The surface this nanobody covers is a helical face of the RNA polymerase sigma-70 region 4 domain-containing protein from Solibaculum mannosilyticum, where exposed aromatic rings sit among charged and polar side chains. All structures and binding effects here are computed, not measured.

The target: MTAKEYLSRYLVAKREIDILLDQRQQLWEMMTKVTPTLQADRVQGGKPGKTEEIRAMYSDLENEIFERYKKMADLMLEVKHAIYGVQNDAQRRVLEYRYINGMTFEKIAVKTDYSWRQVCRIHGKALQKIKMS

The starting nanobody, numbered sequentially along the chain: QVQLVETGGGLVQAGGSLRLSCAASGNIFIEYSMGWFRQAPGKQRELVAAIMMMGLPQYADSVKGRFTISRDNTKGSVYLQMNSLKPEDTAVYYCAARPIGSPFGDYDYWGRGTQVTVSS

A model of the two together, with the target as the first chain:
């Protein structure tokens, strides 16, 4: 695993959770917009109705998001710990902007008042300092 | 086992703001989805906003962009910042708690409510 791959694990996990959050929002809208003044669940023919099936899907998705969110929080701490082991202030700051805040190199350049070329150079040197555990 | 106490309601002019607070006791706070409901006279109680963890909110369409739900797990508190208030927002507002992963709509704990009145 490269240092870049190691440091990317937090934002990759965050992106995957964003997909699940979109699905949760869709199920939320299905449960709340069909009958905004009536929330009763109905069972049809001894089998779960469509409303109850959607509620079960929502509950299952909540559990998956909850577990993935906890793992993403652990990854954030791991990635921050690795970044904070980098002694050089500029290198550490560029890594934090890139791998925690998710900034593009152009935005990092504006934020730090470095040239784009300098950001890329600092980033490359910073990756060489990463100790993966 | 969980007790919920709402504060911050009152009378406000249309276009104004209020901030509701809900203090939760009994401290399984992180494992609950917290919600704000409201009930206007003669209407059914409706879910206004819910929040899972510290950053996963959901809103009713009628309040999107105007209301913000947040939580402080250290204090065991949930907040509802209500901006650009309309007379239609007049209701009793309730804080409620549902275990994450339990059936949607099955709230275990409810506060007593706080009145919000928006005058035109």
């Amino acid at each position: 695993m490269t240092a870049k791959e190691y440091l990317s694990r937090y934002l990759v996990a965050k992106r995957e959770i964003d997909i699940l959050l979109d699905q949760r929002q869709q199920l939320w809208e299905m449960m709340t917009k069909v009958t905004p003044t009536l929330q009763a669940d109905r069972v049809q023919g001894g089998k779960p109705g469509k409303t109850e099936e959607i509620r079960a899907m929502y509950s299952d998705l909540e559990n998956e998001i909850f577990e993935r969110y906890k793992k993403m929080a652990d990854l954030m701490l791991e990635v921050k710990h690795a970044i904070y082991g980098v002694q050089n202030d500029a290198q550490r700051r560029v890594l934090e902007y890139r791998y925690i805040n998710g900034m593009t190199f152009e935005k990092i350049a504006v934020k730090t008042d470095y040239s784009w070329r300098q950001v890329c150079r600092i980033h490359g040197k910073a990756l060489q300092k990463i100790k993966m555990s | 086992q969980v007790q919920l106490v709402e504060t911050g309601g009152g009378l406000v002019q249309a276009g104004g703001s209020l901030r509701l607070s809900c203090a939760a006791s009994g401290n399984i706070f992180i494992e609950y989805s917290m919600g704000w409901f409201r009930q206007a006279p003669g209407k059914q109680r409706e879910l206004v906003a819910a929040i899972m963890m510290m950053g996963l909110p959901q809103y009713a369409d009628s309040v999107k962009g105007r209301f913000t739900i947040s939580r402080d797990n250290t204090k065991g508190s949930v907040y509802l910042q209500m901006n650009s208030l309309k007379p239609e927002d007049t209701a009793v507002y309730y804080c409620a708690a549902r275990p994450i992963g339990s059936p949607f709509g099955d709230y275990d704990y409810w506060g007593r409510g706080t009145q919000v009145t928006v005058s035109s």

The target's W28 is surrounded by the binder's L47, A50, Q58 and F104. Nearby, the target's F66 and Y69 meet the binder's CDR2 loop, while the target's E62 pairs with R98 in CDR3. Each mutant is built on, and compared with, the best sequence so far, called the working design.

Judge the G101A+S102T mutant: does predicted binding drop? Yes, sharply. These CDR3 residues originally use their backbones to hydrogen-bond to the target's E62 and S59, and the mutant has no reliable docking position. The added methyl groups may disturb the loop's shape, though either change could be responsible.

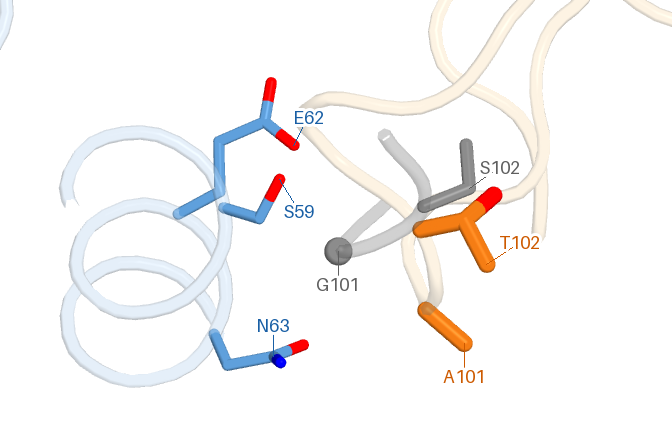
G101A+S102T laid onto the earlier pose, with old side chains in gray, new ones in orange and the target's S59, E62 and N63 in blue. Only one of the repeated predictions is pictured each time, with dashes for its possible hydrogen bonds; only those that persist from model to model count as bonds in the text.

Is G55S expected to enhance or reduce affinity? It is expected to enhance it. The CDR2 glycine makes no lasting contact, whereas serine offers a hydroxyl and hydrogen-bonds to the target's Y69. The binder's Q58 also gains a hydrogen bond to the target's Q25. These polar links plausibly explain the gain, and G55S joins the working design.

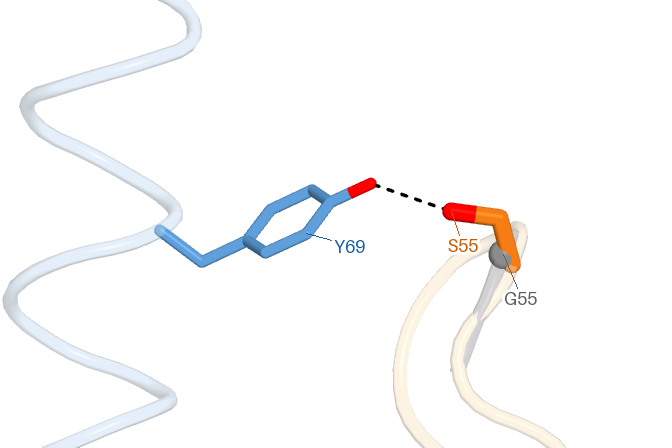
G55S beside the target's Y69.

What happens to binding if we go with Q58S+F104Y? It is predicted to get much weaker. In CDR2, Q58 lies against the target's R24 and W28 and hydrogen-bonds to its Q25 and Y58. In CDR3, F104 nestles among the target's W28, M31, T32, R55 and Y58. The mutant cannot be placed with confidence, perhaps because serine is too short, or because tyrosine's hydroxyl fits that pocket poorly.

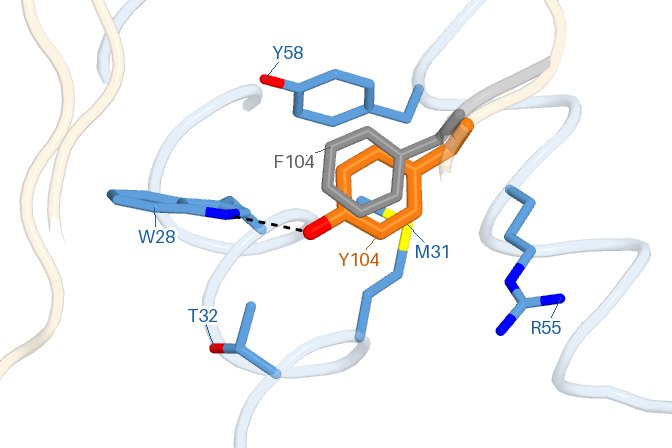
F104Y among the target's W28, M31, T32, R55 and Y58.

A quick check on I30L: gain, loss or wash? A predicted wash. Both isomers only graze the target's F66 from CDR1, so moving the branch point seems to matter little. I30 stays.

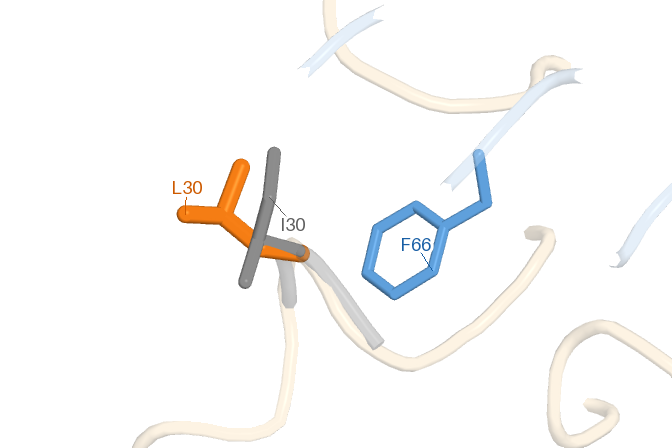
I30L near the target's F66.

Is M53A an improvement over the working design? No, it is a step backward in predicted binding. Alanine at this CDR2 position still meets the target's F66 and Y69, but presumably covers less of their rings than methionine does. The backbone hydrogen bond between the binder's Y59 and the target's W28 also disappears.

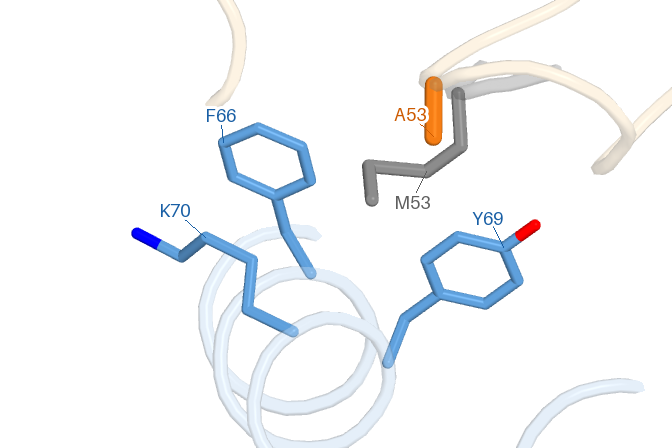
M53A with the target's F66, Y69 and K70.

Is binding lost with R98I? Yes, predicted binding declines steeply. The CDR3 arginine forms a salt bridge with the target's E62, which isoleucine cannot do, and no convincing complex emerges. As this is a lone change, it suggests that the charge pair anchors the loop.

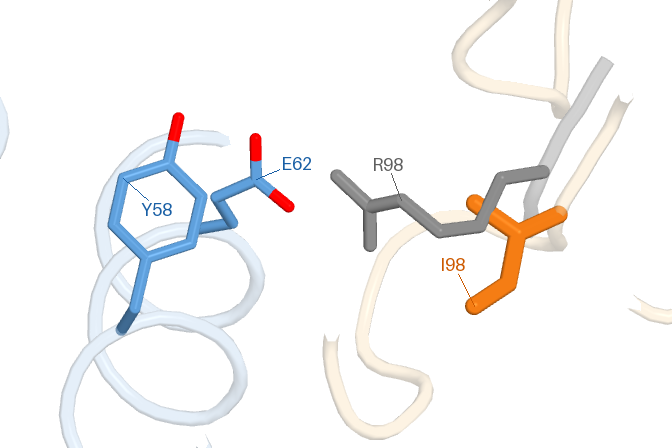
R98I with the target's Y58 and E62.

Consider M53Q+G101H: does modelled binding drop? Yes, a long way. M53 rests on the target's F66 and Y69, and the backbone of G101 bonds to its E62, but the mutant finds no dependable fit. A polar amide may suit the rings poorly, or histidine may crowd the CDR3 turn.

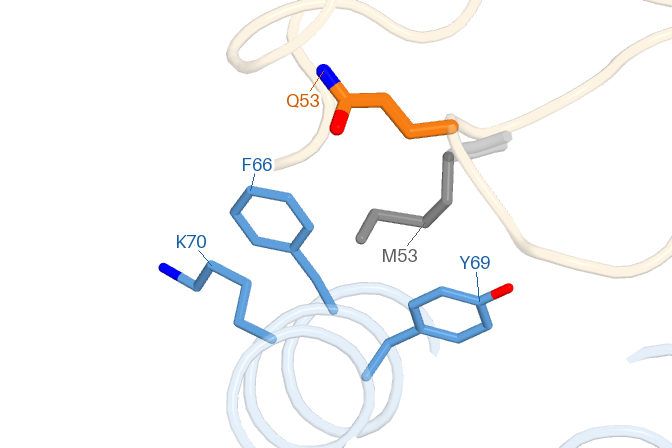
M53Q laid onto the earlier pose, with the target's F66, Y69 and K70.

Should A50V raise or lower affinity? It is expected to raise it. Both residues touch the target's W28 from CDR2, and valine probably fills the space beside the ring better. New hydrogen bonds also link the binder's Q58 to the backbone of the target's R24, and the binder's F104 backbone to the target's S59. A50V is carried forward.

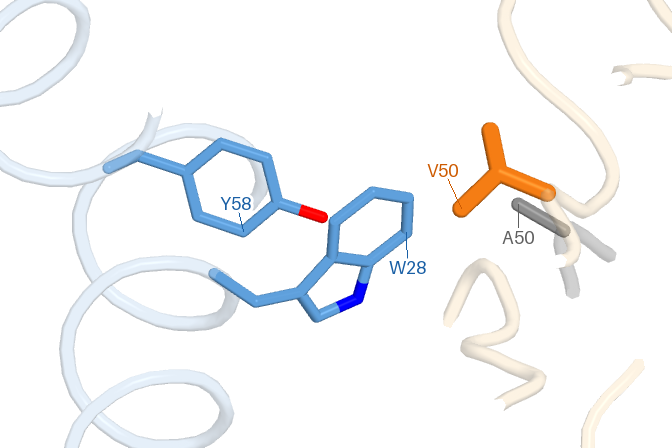
A50V beside the target's W28 and Y58.

What happens if we go with M53W+L56P? Predicted binding improves. Tryptophan keeps methionine's contacts with the target's F66 and Y69 and extends to its K70. Proline retains leucine's contact with the target's L21 and the backbone bond to its R24, but gives up Y69.

Their CDR2 neighbors adjust. M54 and S55 now lean on the target's Y69, and S55 bonds to its R24, while M52 loses touch with that arginine and Q58 loses the bond to its backbone. A broader ring and a stiffer loop could each help, so neither gets sole credit. Both changes enter the working design.

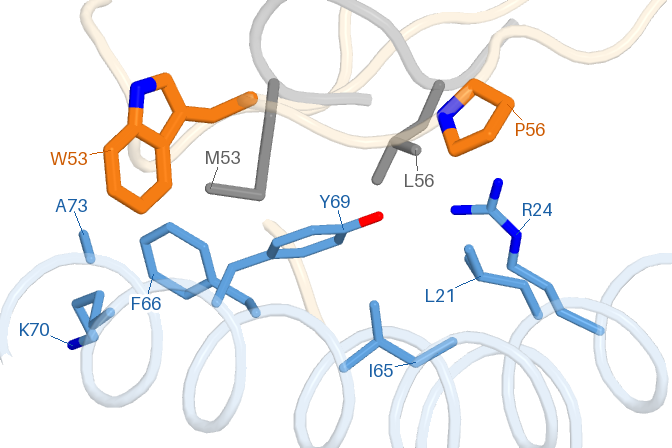
M53W+L56P with the target's L21, R24, I65, F66, Y69, K70 and A73.

Now I30D+F104K: gain, loss or wash? A predicted loss. In the working design, I30 sits against the target's F66 and F104 occupies the pocket by its W28. The mutant docks differently, with D30 forming a salt bridge to the target's K4 and K104 to its D22. The new charge pairs apparently fail to make up for the original nonpolar fit.

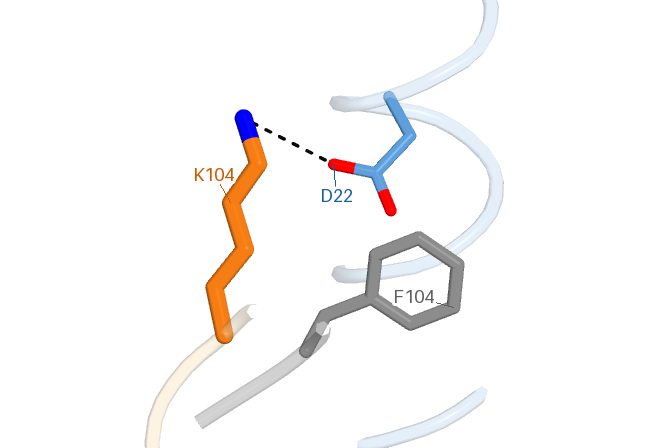
F104K by the target's D22, with the old binder laid onto the new pose.

Does V50L+I100G improve on the working design? No, it is predicted to be a large step backward. V50 touches the target's W28, and I100 in CDR3 lies across its E62 and F66, while the mutant has no trustworthy placement. Glycine removes a side chain and may loosen the loop, but leucine could also fit badly.

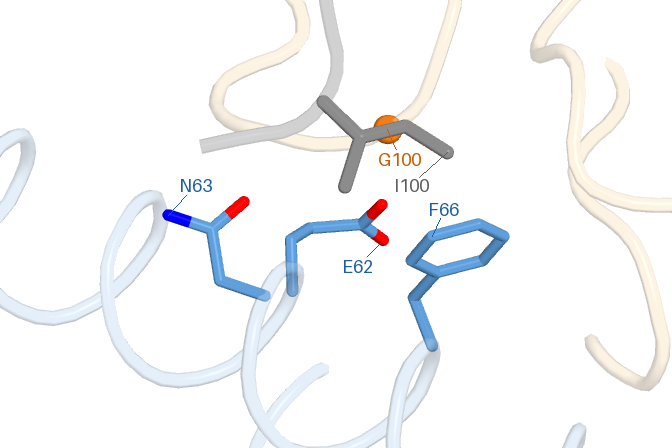
I100G with the target's E62, N63 and F66.

Is binding lost with I100V? No, it is predicted to be preserved. Valine still reaches the target's E62 and F66, and the binder's M52 picks up contact with the target's Y69. A slightly smaller branched side chain seems sufficient, but with no clear gain, I100 stays.

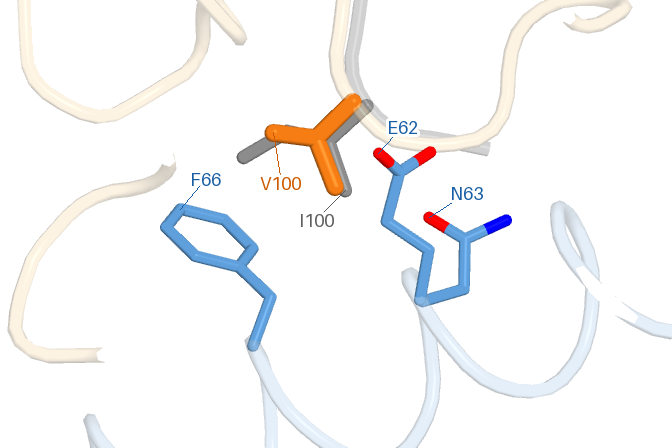
I100V with the target's E62, N63 and F66.

Judge I100K: does computed binding drop? Yes, heavily. Lysine might seem a natural partner for the target's E62, yet it loses that contact and keeps only F66. The backbone bond from the binder's G101 also moves from the target's E62 to its N63, suggesting that the long, charged side chain shifts the loop.

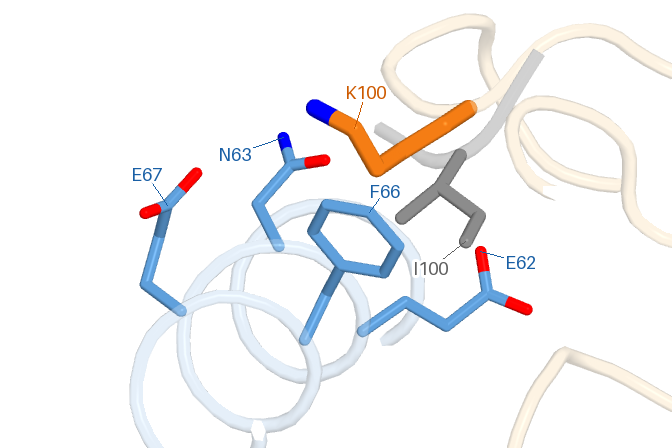
I100K with the target's E62, N63, F66 and E67.

Is S33T expected to enhance or reduce affinity? Neither, by prediction. The CDR1 serine only brushes the target's E62, while threonine hydrogen-bonds to it. The bond may merely replace one made with water, and the change is not kept.

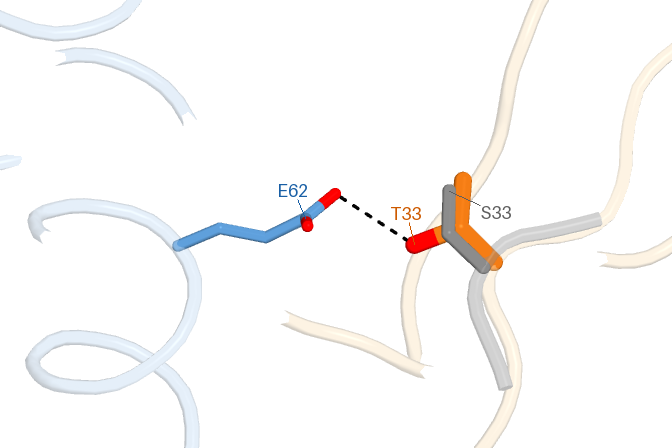
S33T beside the target's E62.

What happens with I30A+F104R? Modelled binding gets far weaker. Alanine scarcely reaches the target's F66, and arginine holds none of phenylalanine's pocket contacts. In CDR3, I100 and G101 lose their hold on the target's E62, and S102 on its S59. New contacts from the binder's S33 and R98 do not compensate. Lost nonpolar packing is a likely cause, though the two changes cannot be separated.

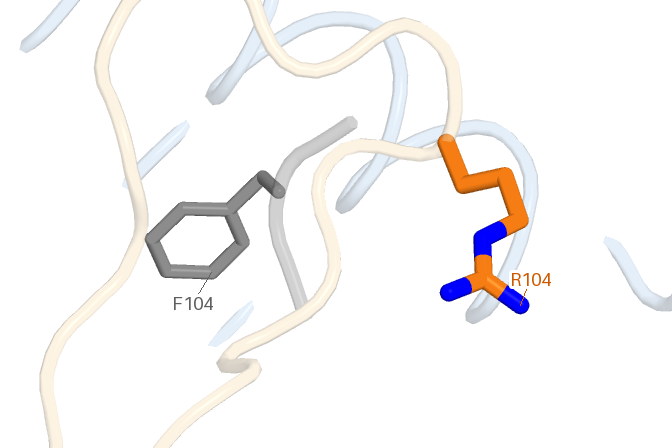
F104R with the old binder laid onto the new pose and no target residue close enough to draw.

A quick check on E31F+W53M: gain, loss or wash? A loss, as computed. In CDR1, phenylalanine settles against the target's F66, which glutamate hardly reaches. Methionine keeps tryptophan's contacts with the target's F66 and Y69 but not K70, and the binder's M52 slips off F66. This fits a preference for tryptophan at position 53, although E31F may carry its own cost.

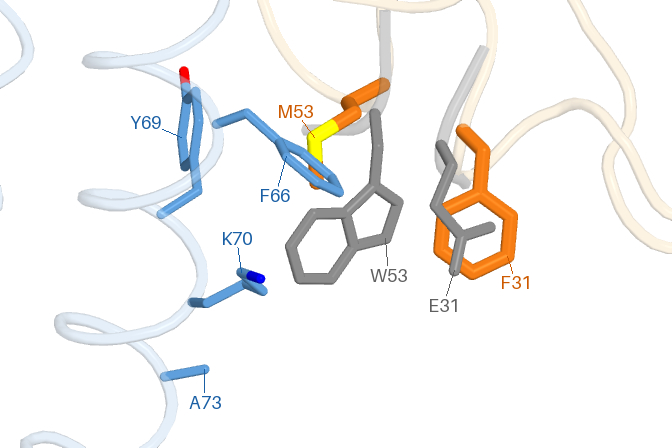
E31F+W53M with the target's F66, Y69, K70 and A73.

Is P103K an improvement over the working design? No, predicted binding is on par. The CDR3 proline skims the target's S59, and lysine only skims its E52 and S59. The position seems too peripheral for the charge to matter, and P103 stays.

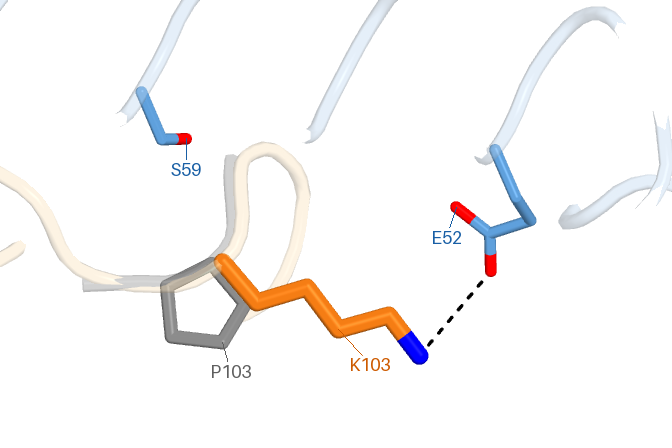
P103K near the target's E52 and S59.

Is binding lost with V50I? No, it is expected to hold. Isoleucine meets the target's W28 just as valine does, and its extra carbon brings no evident benefit. V50 stays.

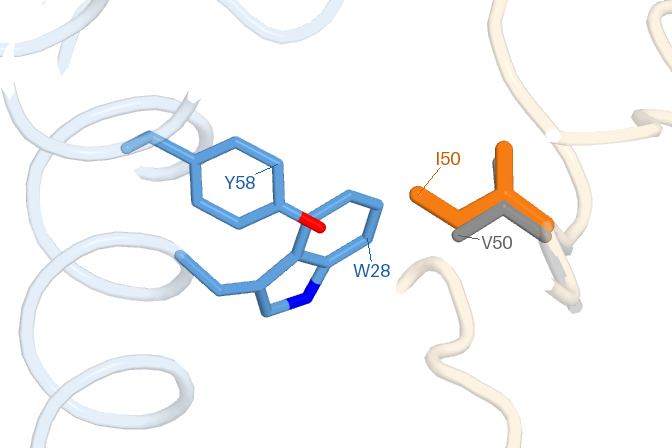
V50I beside the target's W28 and Y58.

The best design overall carries A50V+M53W+G55S+L56P, all in CDR2. It is predicted to bind far better than the starting nanobody, with moderate confidence in the modelled interface.

Its sequence: QVQLVETGGGLVQAGGSLRLSCAASGNIFIEYSMGWFRQAPGKQRELVAVIMWMSPPQYADSVKGRFTISRDNTKGSVYLQMNSLKPEDTAVYYCAARPIGSPFGDYDYWGRGTQVTVSS

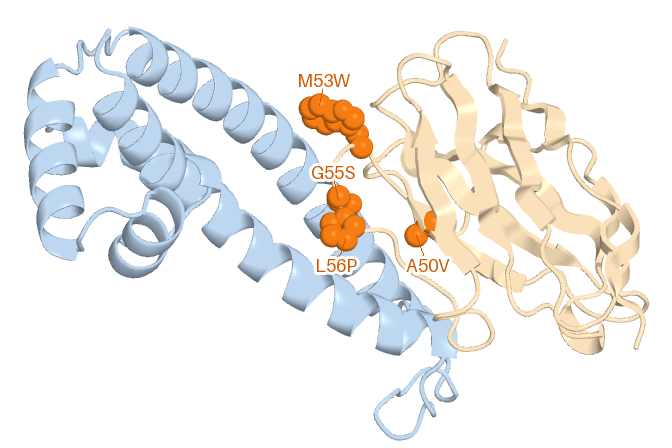
The final complex, with the target in pale blue, the binder in pale orange and side chains that differ from the start as orange spheres.

For this target, the predictions favor a binder that covers the exposed aromatic rings and makes polar links around them. Against the target's W28, binder position 50 does best with valine or isoleucine, alongside L47, Q58 and F104. By the target's F66 and Y69, the favored combination is tryptophan at binder position 53 with proline at 56, plus a serine at 55 that can hydrogen-bond. Around the target's E62 and S59, the binder does best with arginine at 98, a branched nonpolar residue at 100, and G101 and S102 left to make their backbone bonds.

The predictions argue against trading the binder's R98 for a nonpolar residue, shrinking position 53 to alanine or putting lysine at 100. Every mutant that replaces G101 or F104 also fares worse, though always with a second change. At the edges, the swaps I30L, S33T and P103K are tolerated but offer no predicted gain.